Scientist: What surface does the binder cover on our target, a hemerythrin-like domain-containing protein from leotiomyceta?

The target sequence is: MVDGTEERLQAATYHNHFRHSWGQLYAACSNNKRPAGLSIRRFIMMGLDFCSQLGKHHSIEEQYLFPYLAQKMPQFHDEVELLQQHDNIHAGMSRLEDYLKECLSGTTELRLPEMKRIMDGFGEVLWTHLDDEERTLGADSMRKYWTLEEMDNLPF

The starting minibinder, 75 residues long, is: MSESTRREIERVIRINDRMLAHFLKQQRKKLRKIIERGGENAKEEVIKLLKQTKKLFDDQIDFFFFILFQIIENE

In silico complex, binder last:
């Protein structure tokens, strides 16, 4: 088990699904056109699911994964930069989630240009964060602190 | 179903299995330490640990299905 790169890129598996989900939402907003065959309610739910699942993923990282990695990895001891990125992303997601909930309840009409503006408020930080986290959890970084046996016991 | 989709599903299942197994192992260790230490607050500490553990499993399972449905719907 010498090539840890392939196994550590499995952590990127989750991130690629967030990139894909973001891409679907953002493309619809940029084109000002919902995907064909998708009702307005289902599209709103897709956006709310994205916010909910990314929040849950970050919660698992903050409450479980980062504290566990901090046992051996100094960069997780403070968690300052990754946690600051999480905070910035959550602020933007909160605005998006609030808007979509208002649309779902009928309090406001869904306007894809408005949704795009909200997404633009945190998209750059989100994509930077996904890249930064993948780099931090990459094989070269992990190998400095974990043996091959310990890496086999990591959750990702 | 394409080979690419099959491999992605298998990868997501493997990651999920590792996450859940890791949660169980670590939370069991924490529970054992609370029981061994004892004290007046042991019951409260166990309840808090069980609630945290349930949240970890619930969030991971929800996320697991979210990813699997996304893979299938995009096939």
């Amino acid at each position: 088990m010498v090539d840890g790169t392939e196994e550590r890129l499995q952590a990127a598996t989750y991130h690629n699904h967030f990139r894909h989900s973001w891409g679907q939402l953002y493309a619809a907003c940029s084109n000002n056109k919902r995907p064909a065959g998708l009702s307005i309610r289902r599209f709103i739910m897709m956006g709310l699911d994205f916010c909910s699942q990314l929040g849950k993923h970050h919660s698992i990282e903050e409450q479980y994964l980062f504290p566990y990695l901090a046992q051996k990895m100094p960069q997780f001891h403070d968690e300052v930069e990754l946690l600051q990125q999480h905070d910035n992303i959550h602020a933007g997601m909160s605005r998006l989630e609030d808007y979509l909930k208002e649309c779902l309840s009928g309090t406001t009409e869904l306007r894809l240009p408005e949704m795009k503006r909200i997404m633009d408020g945190f998209g750059e930080v989100l994509w930077t964060h996904l890249d930064d986290e993948e780099r931090t959890l990459g094989a070269d970084s992990m190998r400095k602190y974990w043996t091959l046996e310990e890496m086999d016991n990591l959750p990702f | 179903m394409s080979e690419s989709t099959r491999r992605e599903i298998e990868r997501v299942i493997r990651i999920n299995d590792r996450m859940l197994a890791h949660f169980l192992k670590q939370q069991r260790k924490k529970l054992r330490k609370i029981i061994e230490r004892g004290g007046e607050n042991a019951k409260e500490e166990v309840i808090k640990l069980l609630k945290q553990t349930k949240k970890l499993f619930d969030d991971q399972i929800d996320f697991f299905f979210f990813i699997l449905f996304q893979i299938i719907e995009n096939e």

Colleague: Its two helices cover a mostly helical surface of aromatic, aliphatic and polar side chains, along with the loop ending the target sequence. Every structure and outcome here comes from computer prediction rather than laboratory measurement.

Scientist: What happens with histidine in place of Lys55 and glutamate in place of Ile67 in the binder?

Colleague: Predicted affinity falls sharply. Either residue at 55 only grazes target Ser59, while Glu67 lies against target His17 as isoleucine does. Partly burying a charge may be costly, though the two mutations are not separated. The starting design remains the running best.

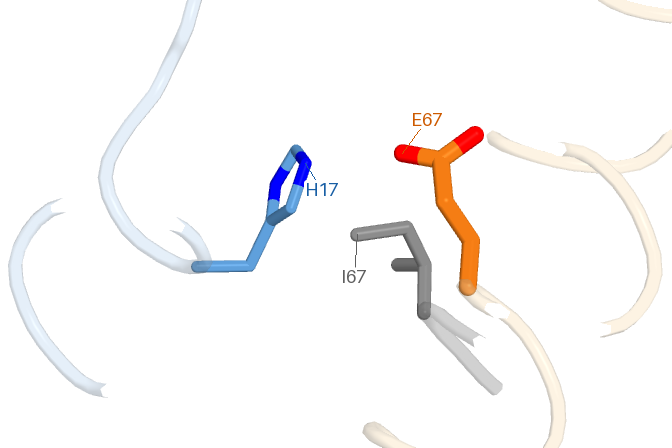
Glutamate in place of binder Ile67 beside target His17, with the old side chain gray, the new one orange and target residues blue. These views use one predicted model apiece and draw its polar contacts as dashes; some don't hold up in repeat predictions, and the text doesn't count them.

Scientist: And lysine in place of Leu56, with serine in place of Gln60?

Colleague: That variant is far less likely to bind, by the model. In the running best, Leu56 rests on target Tyr64, and Gln60 hydrogen-bonds to target Tyr14 and touches Ile60. The variant cannot be placed reliably, so I can only infer that the added charge or the shorter reach disrupts this patch.

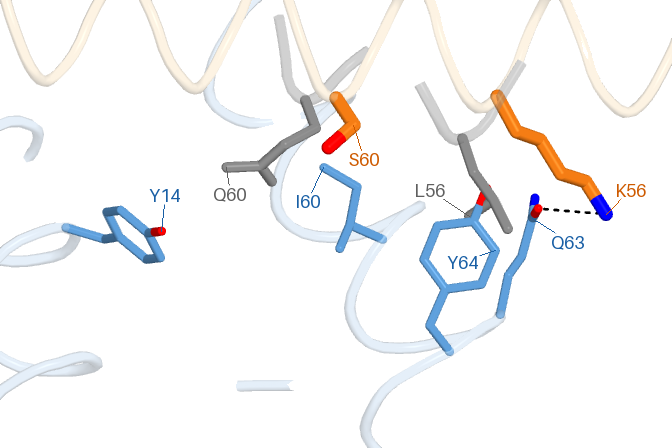
Lysine in place of binder Leu56 and serine in place of Gln60, with target Tyr14, Ile60, Gln63 and Tyr64.

Scientist: What about valine in place of Phe23?

Colleague: Predicted affinity holds about level, so the mutation is not kept. Valine gives up target Ile60 but retains the packing and backbone hydrogen bond with target Tyr64, suggesting that the ring is dispensable.

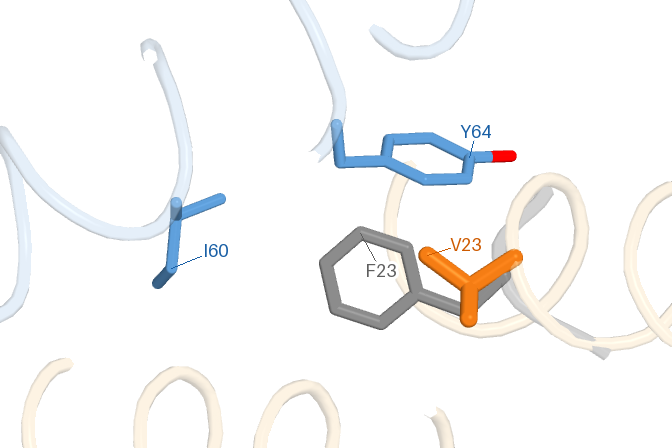
Valine in place of binder Phe23, with target Ile60 and Tyr64.

Scientist: How does tryptophan in place of Phe63 fare with methionine in place of Phe66?

Colleague: Predicted affinity falls. Trp63 keeps target Tyr14 but trades packing against Phe18 for Gln53, while Met66 touches target Gln53 as before. Excess bulk at 63 or the missing ring at 66 could be responsible.

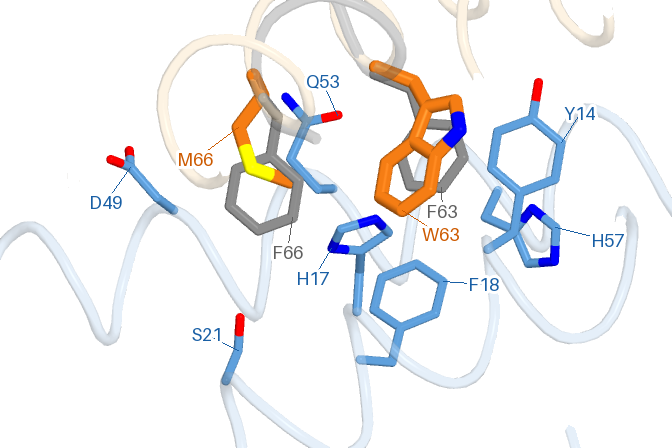
Tryptophan in place of binder Phe63 and methionine in place of Phe66, with target Tyr14, His17, Phe18 and Gln53.

Scientist: And tyrosine in place of Gln27?

Colleague: By the model, binding is about as likely as before. Glutamine only brushes target Tyr64, and tyrosine finds no lasting partner, so this position appears peripheral.

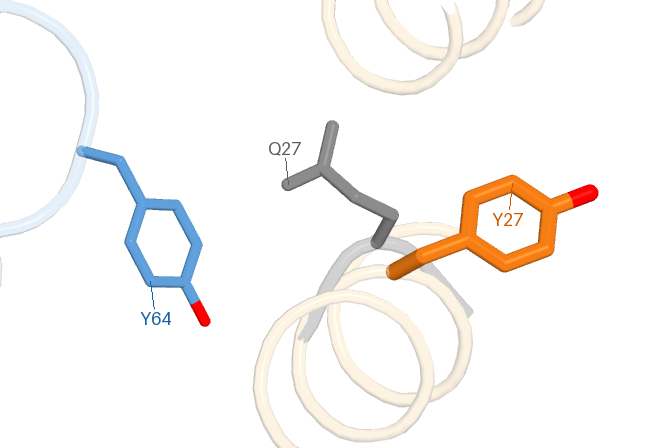
Tyrosine in place of binder Gln27, with target Tyr64.

Scientist: What comes of valine in place of Ile15 and leucine in place of Met19?

Colleague: The pair lowers predicted affinity. The smaller Val15 keeps target Gln10 and Tyr14 but loses Thr13. Leu19 retains target Pro155 and adds Ile60, which binder Asp59 no longer touches. Thinner packing at 15 or leucine's branched shape may be the cost.

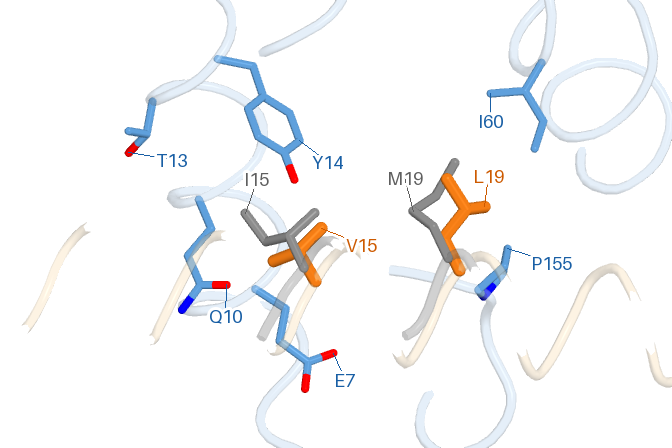
Valine in place of binder Ile15 and leucine in place of Met19, with target Gln10, Thr13, Tyr14, Ile60 and Pro155.

Scientist: What does tyrosine in place of Leu56 do?

Colleague: It makes binding less likely, by the model. Tyrosine keeps target Tyr64 and also reaches Ile60, but binder Met19 loses target Pro155. The larger ring may displace neighbouring packing, so an added contact need not help.

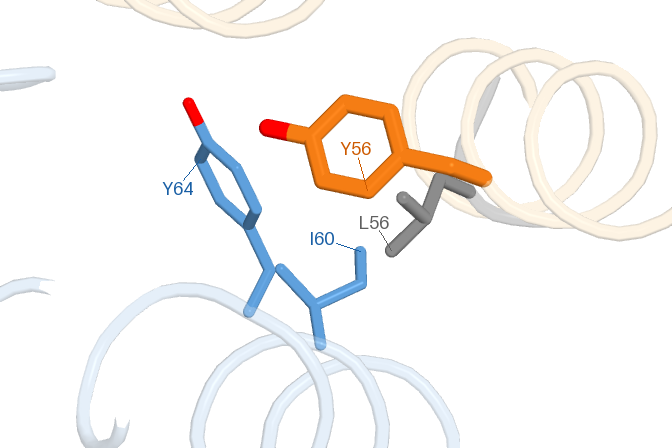
Tyrosine in place of binder Leu56, with target Ile60 and Tyr64.

Scientist: And leucine in place of Asn16?

Colleague: Predicted affinity drops steeply. Asparagine hardly meets target Tyr14 and leucine has no stable target contact, so direct contacts explain little. However, binder Arg18 loses its hydrogen bonds to the backbone of target Asp152 and Leu154. Asn16 may help position the binder indirectly.

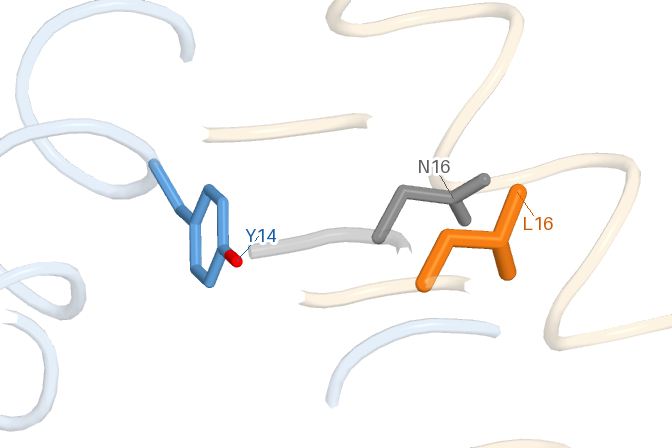
Leucine in place of binder Asn16, with target Tyr14.

Scientist: What about histidine in place of Asn74?

Colleague: There is little change in predicted affinity. Both side chains lie against target His20 and hydrogen-bond to it, consistent with their shared ability to donate and accept such bonds.

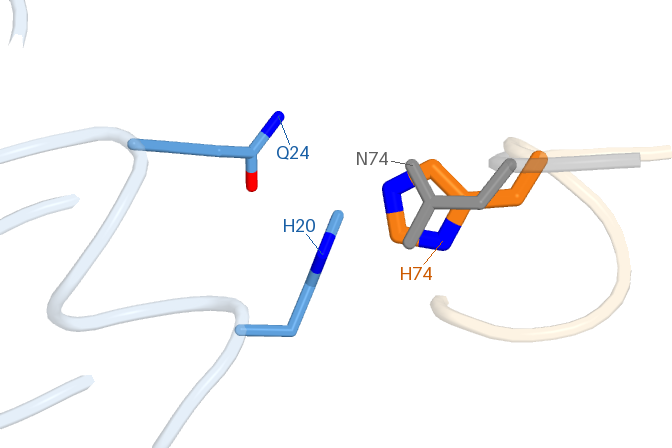
Histidine in place of binder Asn74, with target His20 and Gln24.

Scientist: Suppose the binder has lysine in place of Glu8 and histidine in place of Arg14?

Colleague: The model finds it much less likely to bind. Glu8 hydrogen-bonds to target His17, whereas the oppositely charged lysine finds no regular partner. Neither residue at 14 steadily engages the target. That points toward the lost acceptor at 8, without excluding an indirect effect from 14.

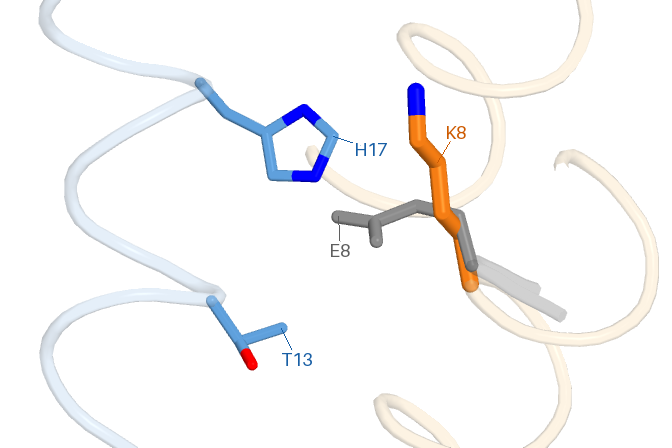
Lysine in place of binder Glu8, with target Thr13 and His17.

Scientist: And methionine in place of Arg11, with leucine in place of Met19?

Colleague: Predicted affinity falls, leaving the starting design as the running best. Met11 adds target Gln10 to Thr13, and Leu19 adds target Ile60 and Tyr64 to Pro155. Yet binder Gln70 and Asn74 lose their hydrogen bonds to target His17 and His20, respectively. Both Leu19 variants also separate binder Asp59 from target Ile60, which casts suspicion on leucine, though it never appears alone.

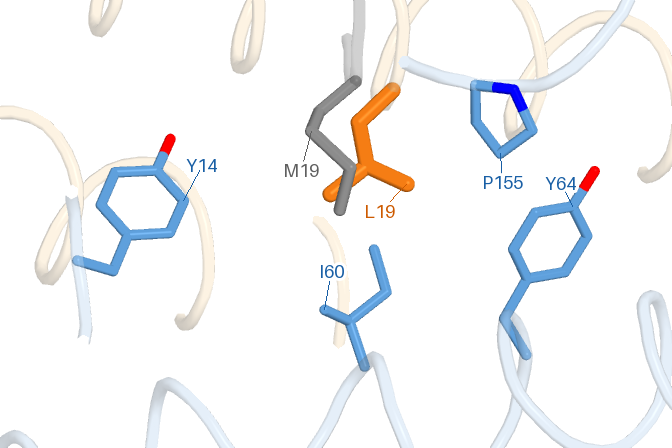
Leucine in place of binder Met19, with target Tyr14, Ile60, Tyr64 and Pro155.

Scientist: What does tryptophan in place of Phe66 do?

Colleague: Predicted affinity rises, and this variant becomes the running best. Phenylalanine meets only target Gln53, while tryptophan also reaches Phe18 and Ser21, and binder Ile67 gains target Tyr14. The broader ring probably fills this patch more fully, outweighing the lost hydrogen bond between binder Gln70 and target His17.

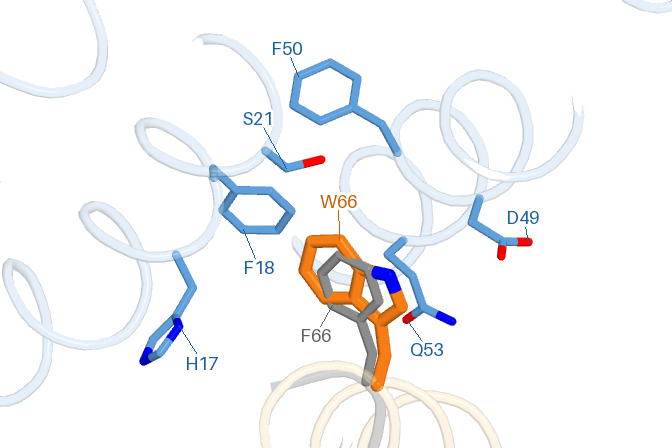
Tryptophan in place of binder Phe66, with target His17, Phe18, Ser21 and Gln53.

Scientist: With Trp66 carried forward, what about lysine in place of Arg11?

Colleague: Predicted affinity is essentially unchanged, so arginine stays. Both long, positive side chains rest on target Thr13, suggesting that arginine's particular tip is unnecessary.

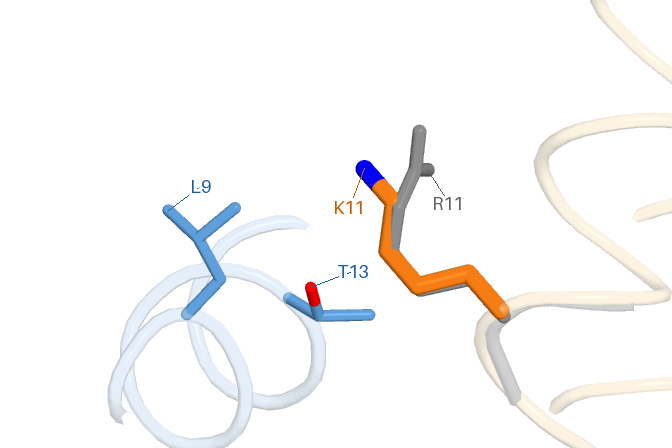
Lysine in place of binder Arg11, with target Leu9 and Thr13.

Scientist: And asparagine in place of His22, with isoleucine in place of Phe23?

Colleague: This variant is less likely to bind than the running best, by the model. Asn22 preserves histidine's hydrogen bonds but loses its packing against target Tyr68 and Leu154. Ile23 keeps target Tyr64 and loses Ile60. Since valine is tolerated at 23, I suspect the missing histidine ring.

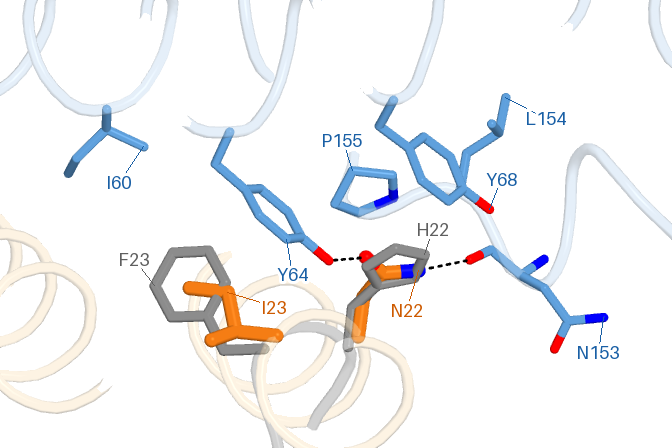
Asparagine in place of binder His22 and isoleucine in place of Phe23, with target Ile60, Tyr64, Tyr68 and Leu154.

Scientist: How about isoleucine in place of Phe23 and isoleucine in place of Phe63?

Colleague: Together they raise predicted affinity, and both join Trp66 in the running best. Ile23 loses target Ile60 but gains a backbone hydrogen bond to Tyr64. Ile63 exchanges target Phe18 for Lys56, keeping Tyr14, His57 and its backbone hydrogen bond to Gln53. Binder Asp62 also settles against target Lys56. A smaller residue may fit better beside Trp66, which already covers target Phe18, but neither mutation can take sole credit.

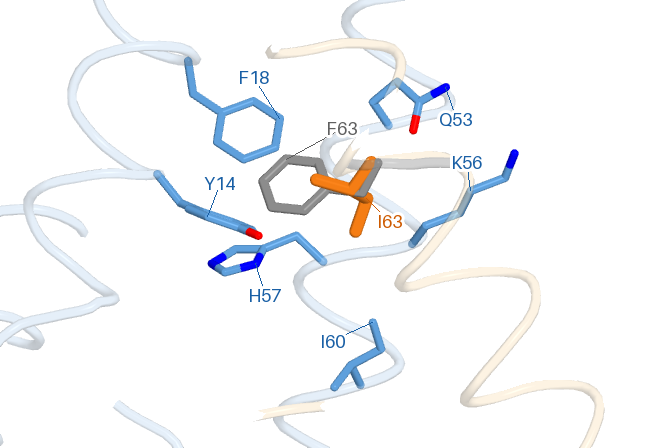
Isoleucine in place of binder Phe63, with target Tyr14, Phe18, Gln53, Lys56 and His57.

Scientist: What happens with phenylalanine in place of Gln60 and proline in place of Ile67?

Colleague: Predicted affinity falls a long way. Phe60 cannot make glutamine's hydrogen bond to target Tyr14 and only skims Ile60. Pro67 keeps target His17 but loses Tyr14. Proline also tends to distort helices, so either mutation could contribute.

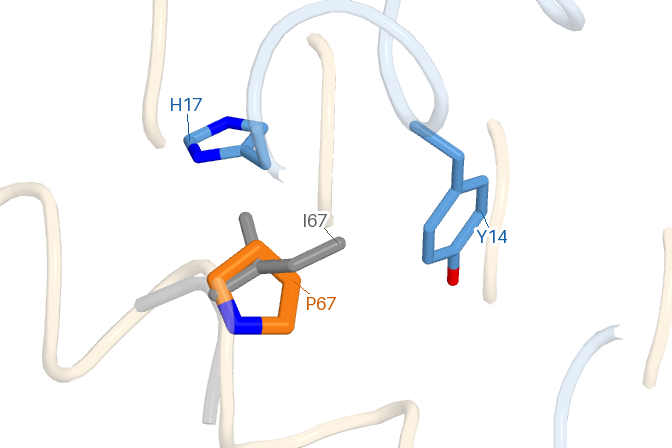
Proline in place of binder Ile67, with target Tyr14 and His17.

Scientist: Which design is best overall?

Colleague: The one with isoleucine in place of both Phe23 and Phe63, and tryptophan in place of Phe66. Its predicted affinity is far above that of the start, and its interface is modelled with confidence.

Its sequence is: MSESTRREIERVIRINDRMLAHILKQQRKKLRKIIERGGENAKEEVIKLLKQTKKLFDDQIDIFFWILFQIIENE

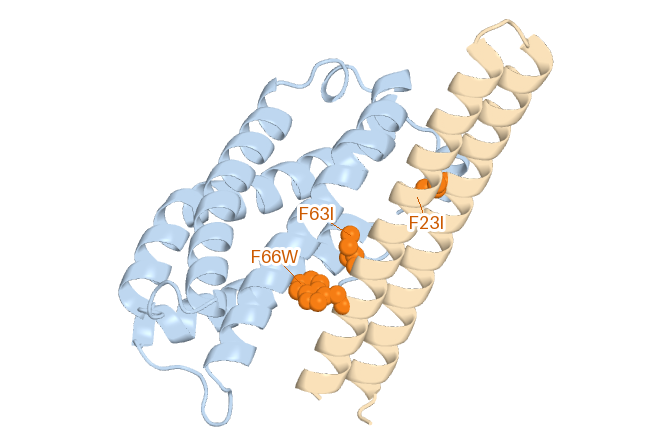
The whole final complex, with the target pale blue, the binder pale orange and side chains that differ from the start as orange spheres.

Scientist: So what does this target want from a binder?

Colleague: The predictions favor a broad aromatic at binder position 66, over target Phe18, Ser21 and Gln53. Around target Tyr14, they favor isoleucines at 15, 63 and 67 and a hydrogen-bonding glutamine at 60. Target Tyr64 suits a polar ring at 22 and moderate hydrophobic side chains at 23 and 56, with binder Met19 nearby on target Pro155. Polar links complete the interface: binder Glu8 to target His17, Arg18 to the target's terminal backbone, and Asp62 in a salt bridge with target Lys56. Binder positions 11, 23, 27 and 74 allow some variation.

The predictions argue against leucine at 16 and tyrosine at 56. Less certainly, because the mutations come in pairs, they discourage reversing the charge at 8, shrinking 15 or 22, leucine at 19, tryptophan at 63, replacing Gln60, adding charge at 56 or 67, and putting proline within the helix.